Reshaping a nanobody against a MarR family regulator

A binder at this site had to satisfy two kinds of chemistry at once. The target, a MarR family transcriptional regulator from a Chloroflexota bacterium, presented greasy side chains close beside acidic ones, on a surface built mostly from helices and strands. Covering the first kind risked taking water away from the second.

The target sequence was: MPGQMYDPAIQRAVLEKLARWRQLPEGDLIGMLSPVERLRYRPEALDDLEWDGLIVARDAGDERVVSITEAGEAWLRQRGGIQSEGGGAA

The starting binder, a nanobody of 125 residues, was: QVQLQESGGGLVQPGGSLRLSCAASGFTVSTVAMGWFRQAPGKEREFVAASYVNLGFTNYADSVKGRFTISTDNAKNTVYLQMNSLNSGDTAVYYCAANIGGRGRWLFIEGYNYWGQGTQVTVSS

Structure prediction before any mutation:
Amino acid sequence: MPGQMYDPAIQRAVLEKLARWRQLPEGDLIGMLSPVERLRYRPEALDDLEWDGLIVARDAGDERVVSITEAGEAWLRQRGGIQSEGGGAA
Amino acid sequence: QVQLQESGGGLVQPGGSLRLSCAASGFTVSTVAMGWFRQAPGKEREFVAASYVNLGFTNYADSVKGRFTISTDNAKNTVYLQMNSLNSGDTAVYYCAANIGGRGRWLFIEGYNYWGQGTQVTVSS
Repeated sequence: MPGQMYDPAIQRAVLEKLARWRQLPEGDLIGMLSPVERLRYRPEALDDLEWDGLIVARDAGDERVVSITEAGEAWLRQRGGIQSEGGGAA
Repeated sequence: QVQLQESGGGLVQPGGSLRLSCAASGFTVSTVAMGWFRQAPGKEREFVAASYVNLGFTNYADSVKGRFTISTDNAKNTVYLQMNSLNSGDTAVYYCAANIGGRGRWLFIEGYNYWGQGTQVTVSS
């Protein structure tokens, strides 16, 4: 793979949206990113997150619908330093 | 011809309940994203709830989560919004919307290309 950056800030932003909404089509997910985050976002970010087991993606026609996993929620808790009771599940 | 027609709006006291209906024709409601939006006087139209039955998708705005429930009767091709524990902040015109052939923007107004005319809900003290 030619020099592609795995961006932890985008990974975190995506997981935060999915923790709040549980599942989203990719279009809604992208639409919820800040302008700076949208410029850095690449579709491969979801492939990387799924490879790491932090999300599950499924086809919904021409869209991907993505959901956070228990591992994805745990990833946010460790990075946030907060237990699950309010940090990422709301 | 795609048509959406809301009904069930009215005047209700705080703490009360209403059920809105959205009767659809020209397409099958379970095969697309269906949404409820509302617009209070002087405010922008805002997301309330959305579902996509065949994909098992359901989501709510934070301000209504736990009080409102979106549901669907496939035999009647009708989408419902059950609104409980209503308060004055829920006063608005409520719109039913459909994303037919559109992109995956189901939580945003710009993702919906078909709209009903709206039904007024008024929560008065």

Numbering runs sequentially along each chain and follows no antibody scheme. Every swap was made in the binder, on the best design so far, called the incumbent. All structures and binding changes were predicted by computation, and none was observed experimentally.

The first design changed Gly104 to Arg in CDR3, where the glycine backbone had hydrogen-bonded to target Asp28 and Glu63. In the model, the swap appeared to compromise binding severely. No reliable pose emerged. Despite the acids nearby, this version of the binder evidently could not accommodate the arginine.

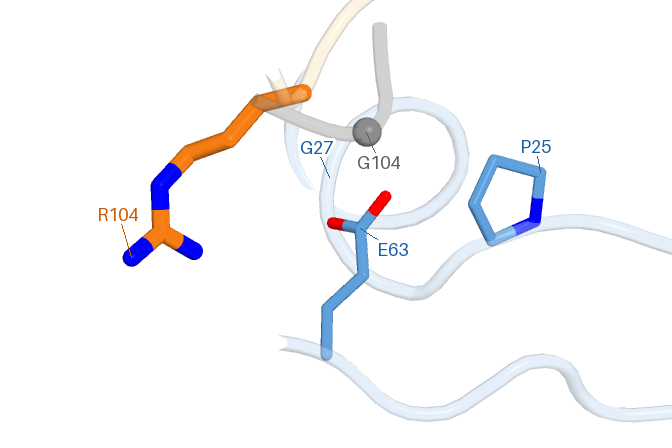
Gly104 to Arg near target Pro25, Gly27 and Glu63, with the old side chain in gray, the new one in orange and target residues in blue. Only one of the repeated predictions is pictured each time, with dashes for its possible hydrogen bonds; the description keeps to bonds found in a majority of the models.

The next design changed Gly56 to Arg, at a CDR2 position that only grazed target Gln23. Engineered into the incumbent, the swap tightened predicted binding. Arg56 hydrogen-bonded to Gln23 through its backbone, so the benefit may have come from settling the loop more than from the new charge. This design became the incumbent.

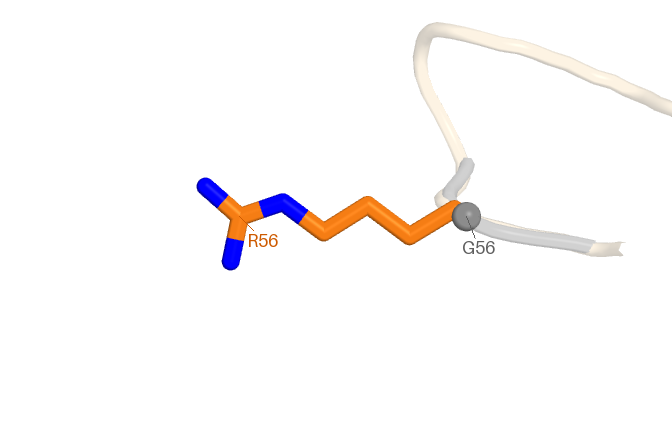
Gly56 to Arg, with no target residue near enough to draw.

Leu55 to Asn altered a CDR2 residue that lay against target Ala60 and made a backbone hydrogen bond to target Arg58. With Asn55 in place, predicted binding fell steeply. The asparagine kept no stable contact. Neighboring residues found new packing, but binder Arg56 and Asn59 lost hydrogen bonds, suggesting that a larger, greasier side chain had held the loop in position.

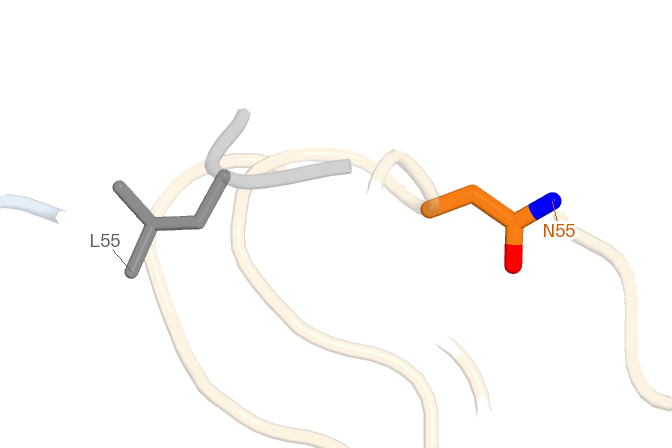
Leu55 to Asn, with the old binder laid onto the new pose and no target residue near enough to draw.

Arg105 to Tyr replaced a CDR3 side chain that rested on target Gly27 and formed a salt bridge with target Asp28. The predicted effect was unfavorable. Tyr105 offered Asp28 only a backbone hydrogen bond, and binder Arg56 moved close to the like-charged target Arg58. Both the lost charge pairing and the new repulsion may have contributed.

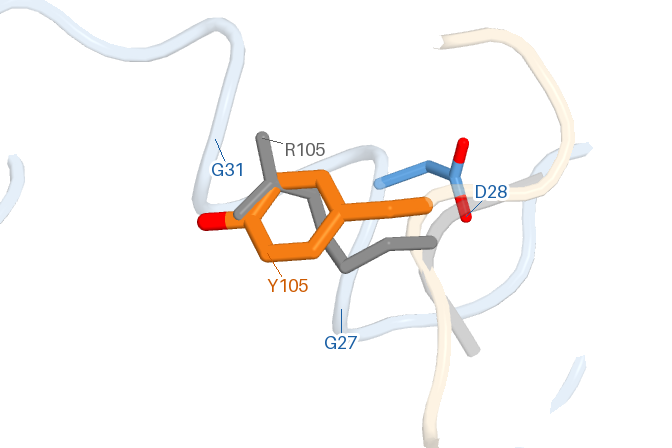
Arg105 to Tyr beside target Gly27, Asp28 and Gly31.

Phe108 to Glu changed the CDR3 ring that covered target Asp28, Gly31 and Met32. By calculation, the swap appeared to weaken binding greatly. The complex could not be placed with confidence. A carboxylate would probably cover methionine poorly and be repelled by Asp28.

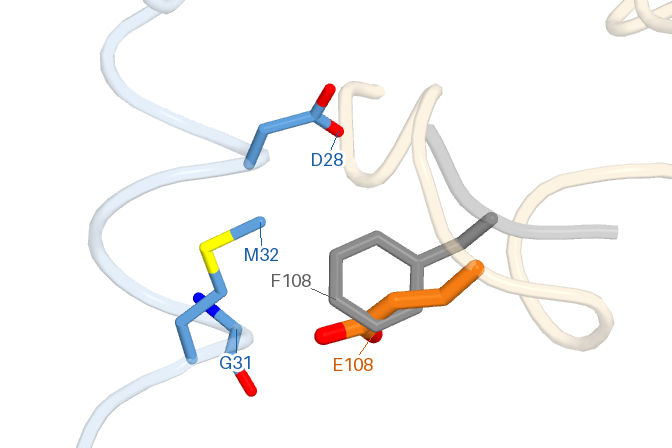
Phe108 to Glu beside target Asp28, Gly31 and Met32.

One design combined Phe57 to Tyr with Gly104 to Gln. Phe57, in CDR2, had lain against target Gln23 and Pro25, while Gly104 made its backbone bonds to target Asp28 and Glu63. Built into the incumbent, the pair loosened predicted binding. Tyr57 kept only Gln23, and Gln104 leaned on Glu63 without the glycine's hydrogen bonds. Either loss could have been responsible.

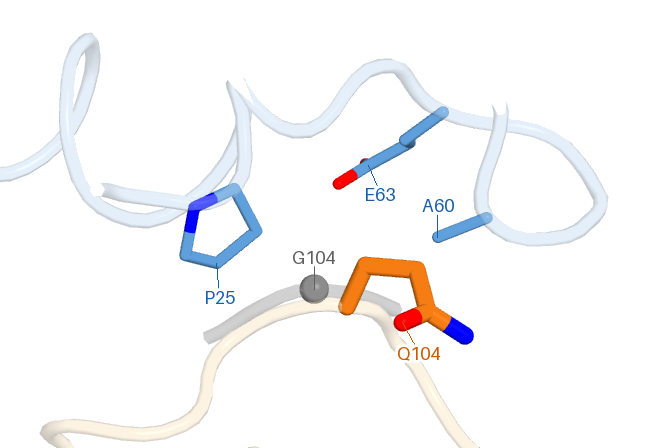
Gly104 to Gln near target Pro25, Ala60 and Glu63.

Phe108 to Tyr added a hydroxyl to the ring over target Asp28, Gly31 and Met32. With the tyrosine present, computed binding dropped sharply. No dependable pose remained. Such sensitivity to a small addition suggested a close fit with little room for a polar tip.

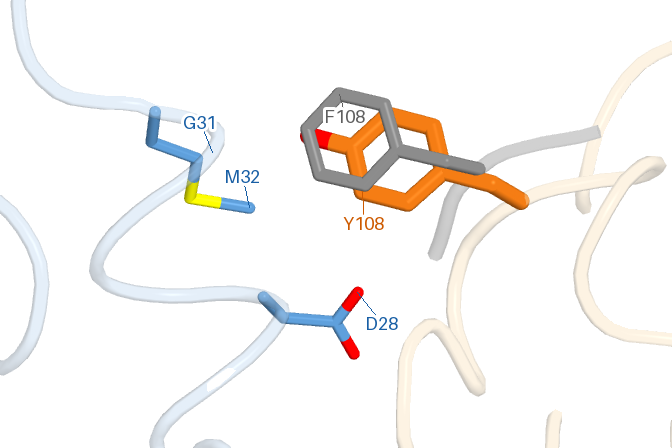
Phe108 to Tyr beside target Asp28, Gly31 and Met32.

Gly104 to Thr put a branched side chain where the backbone bonded to target Asp28 and Glu63. The model judged it unfavorable. Thr104 touched target Pro25 and Glu63 and kept the bond to Asp28, but the Glu63 hydrogen bond disappeared, as did the salt bridge of binder Arg105. The added packing apparently did not repay the disturbance to the loop.

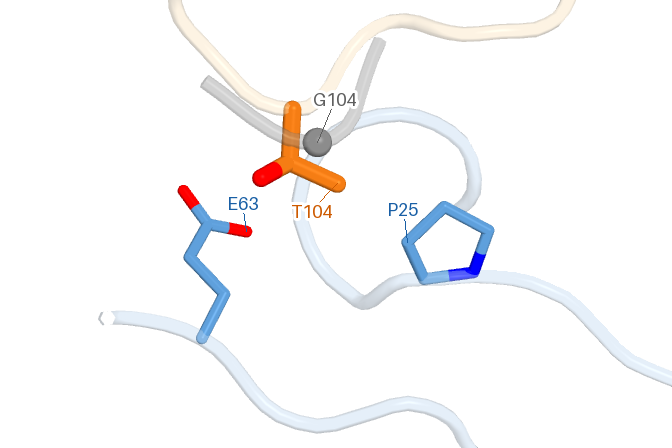
Gly104 to Thr near target Pro25 and Glu63.

Arg105 to Phe again replaced the residue lying on target Gly27 and paired with target Asp28. In the prediction, it appeared to compromise binding. Like tyrosine, it retained just a backbone bond to Asp28, while binder Arg56 approached target Arg58. A ring, with or without a hydroxyl, seemed a poor substitute for the cation.

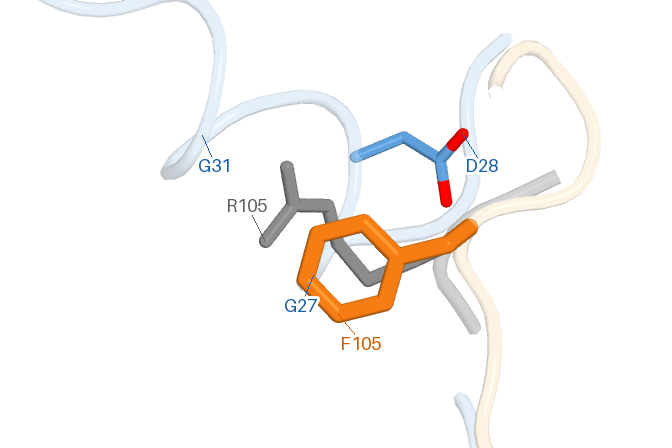
Arg105 to Phe beside target Gly27, Asp28 and Gly31.

Another design paired Asn59 to Tyr with Leu107 to Lys. Asn59, in CDR2, had touched target Trp21 and hydrogen-bonded to the backbone there and at Gln23. Leu107, in CDR3, had nestled among target Trp21, Leu24, Asp28 and Met32. Introduced together, the swaps greatly loosened modelled binding. No credible pose was found. Removing the amide or charging a largely greasy pocket could each have done the damage.

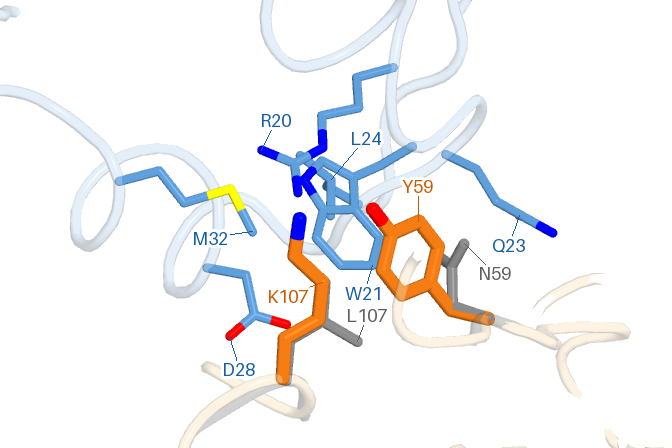
Leu107 to Lys and Asn59 to Tyr, with the variant laid onto the earlier design's pose, near target Arg20, Trp21, Gln23, Leu24, Asp28 and Met32.

Leu55 to Tyr was then combined with Gly104 to Arg. The leucine had contacted target Arg58 and Ala60, and the glycine target Asp28 and Glu63. With both in place, predicted binding rose. Tyr55 kept the leucine's contacts and reached target Gly61, lying against it and hydrogen-bonding to its backbone. Arg104 formed a salt bridge with Glu63 and touched target Gly27, although binder Arg105 lost its own bridge, and a backbone bond to target Gln23 passed from binder Arg56 to Thr58. The tyrosine may have anchored a pose that the arginine could use. Both swaps were carried forward.

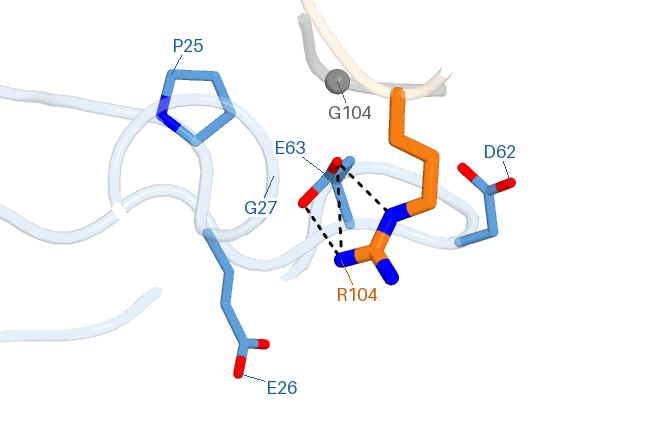
Gly104 to Arg near target Pro25, Glu26, Gly27, Asp62 and Glu63.

Arg105 to Ile replaced a side chain that now lay on target Gly27 and hydrogen-bonded to its backbone. The predicted effect was strongly unfavorable. The pose became uncertain, plausibly because a branched hydrocarbon could neither donate that bond nor complement the acidic surroundings.

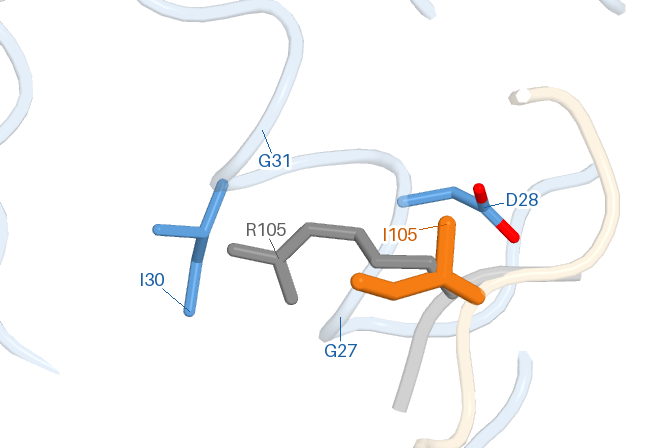
Arg105 to Ile beside target Gly27, Asp28, Ile30 and Gly31.

Leu107 to Tyr enlarged the residue seated against target Trp21, Asp28 and Met32. In the model, the swap appeared to compromise binding badly. No trustworthy complex resulted. The pocket probably suited a compact aliphatic group better than a long ring with a polar end.

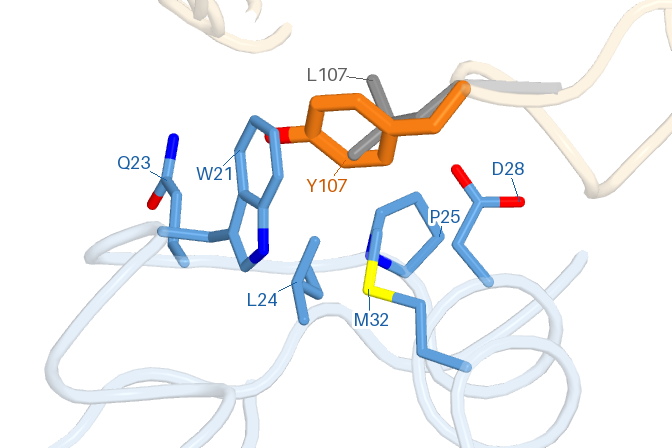
Leu107 to Tyr among target Trp21, Gln23, Leu24, Pro25, Asp28 and Met32.

Arg105 to Asn shortened the side chain that reached the backbone of target Gly27. Engineered into the incumbent, it loosened predicted binding by a wide margin. Again the pose was unresolved. Polarity alone seemed insufficient without arginine's length and charge.

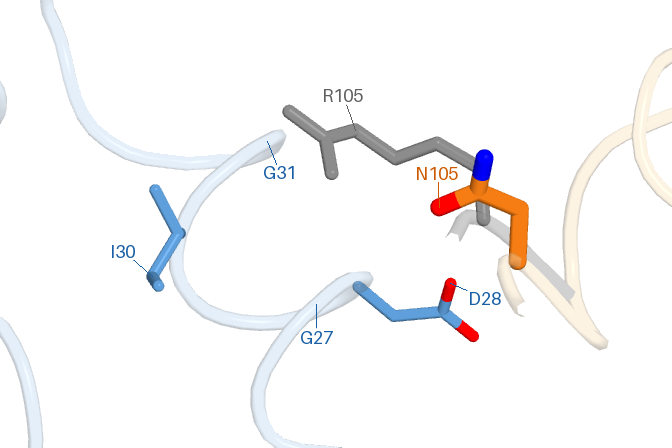
Arg105 to Asn beside target Gly27, Asp28, Ile30 and Gly31.

Leu107 to Lys came next, together with Phe108 to Asn. Between them, the old residues had covered target Trp21, Asp28, Gly31 and Met32. With this pair in place, computed binding fell drastically. No convincing pose survived. Much of the nonpolar cover had presumably gone, though the separate costs could not be assigned.

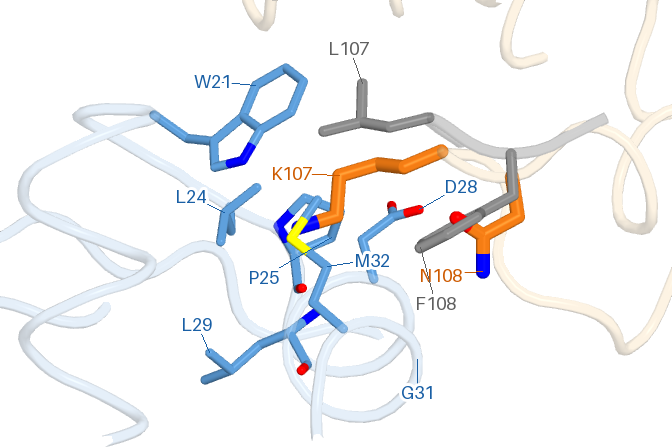
Leu107 to Lys and Phe108 to Asn, with the variant laid onto the earlier design's pose, near target Trp21, Leu24, Pro25, Asp28, Leu29, Gly31 and Met32.

Tyr55 to Leu restored the original residue where tyrosine had engaged target Arg58, Ala60 and Gly61, leaving binder Arg104 in place. The calculation found it highly unfavorable. As in the first design, Leu55 with Arg104 gave no secure pose, which supported the inference that the arginine depended on the tyrosine. Tyr55 was never tested without Arg104, so its value alone remained unknown.

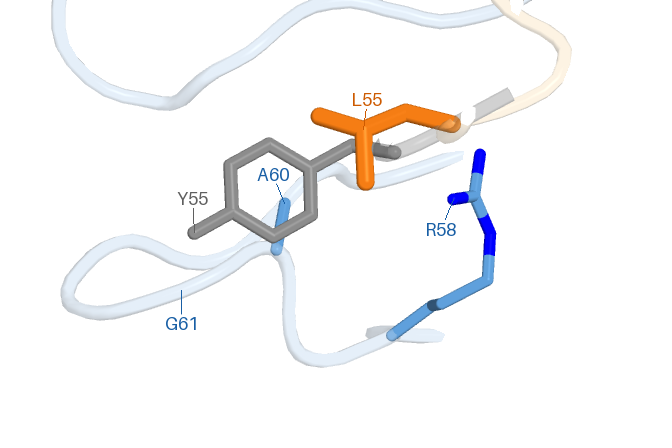
Tyr55 to Leu beside target Arg58, Ala60 and Gly61.

Phe57 to Tyr was paired with Leu107 to Gly. The ring had rested on target Gln23 and Pro25, and the leucine on target Trp21, Asp28 and Met32. In the prediction, the pair appeared to undermine binding severely. The binder could not be positioned reliably. Emptying the leucine's pocket was a plausible cause, but the added hydroxyl could not be excluded.

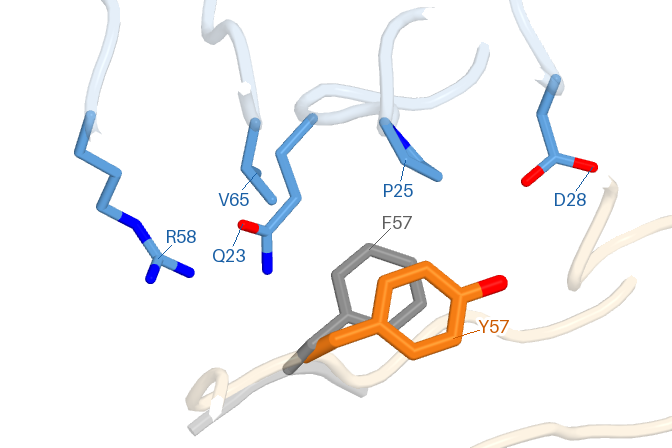
Phe57 to Tyr, with the variant laid onto the earlier design's pose, near target Gln23, Pro25, Asp28, Arg58 and Val65.

Arg103 to Asn changed a CDR3 residue with no lasting target contact. Placed in the incumbent, the swap tightened modelled binding. Asn103 made no lasting contact either, but binder Arg105 traded its bond to target Gly27 for a renewed salt bridge with target Asp28, and binder Leu107 regained target Leu24. Thinning a run of three arginines may have let the loop settle. This design became the incumbent.

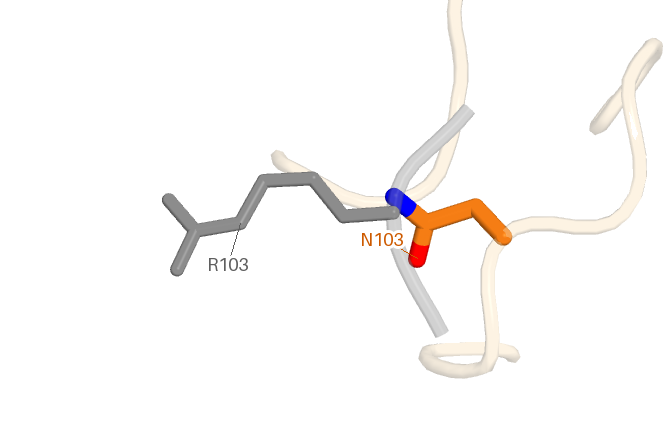
Arg103 to Asn, with no target residue near enough to draw.

Arg105 to Gln replaced the side chain now touching target Gly27 and salt-bridged to target Asp28. With glutamine there, predicted binding fell heavily. Gln105 still touched Asp28 but could not pair with its charge, and binder Arg104 slipped off Gly27. Even a fairly long polar side chain apparently could not stand in for arginine.

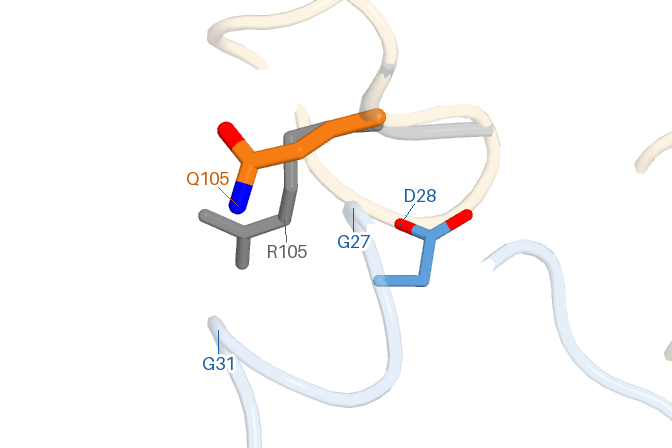
Arg105 to Gln beside target Gly27, Asp28 and Gly31.

The best design overall carried Leu55 to Tyr, Gly56 to Arg, Arg103 to Asn and Gly104 to Arg. It was predicted to bind far better than the starting nanobody, with a confidently modelled interface.

Its sequence was: QVQLQESGGGLVQPGGSLRLSCAASGFTVSTVAMGWFRQAPGKEREFVAASYVNYRFTNYADSVKGRFTISTDNAKNTVYLQMNSLNSGDTAVYYCAANIGGNRRWLFIEGYNYWGQGTQVTVSS

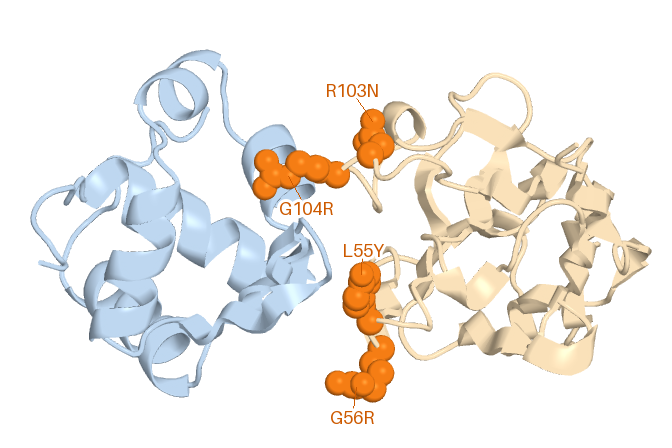
The whole final complex, with the target pale blue, the binder pale orange and the side chains that differ from the start as orange spheres.

The predictions favored a nonpolar core in CDR3, with Leu107 against target Trp21, Leu24 and Asp28, and Phe108 against target Asp28 and Met32. Binder Trp106, never varied, covered target Pro25, Glu63 and Val65. Beside this core they favored positive charge: Arg105 for target Asp28, and Arg104 for target Glu26 and Glu63, the latter arginine only when Tyr55 was there to grip the target around Ala60 and Gly61. At binder position 103, away from the target, asparagine was preferred to arginine.

In CDR2, the favored design kept Phe57 over target Gln23, Pro25 and Val65, and Asn59 bonded to the target backbone, though neither was varied alone. Arg56 ended without a direct contact to explain its benefit. The untested framework residues Phe47 and Asp62 met target Trp21 and Arg20, respectively. The predictions argued against extra bulk or polarity at binder positions 107 and 108, neutral replacements at 105, a small polar residue at 55, and judging a swap at 104 apart from the residue at 55.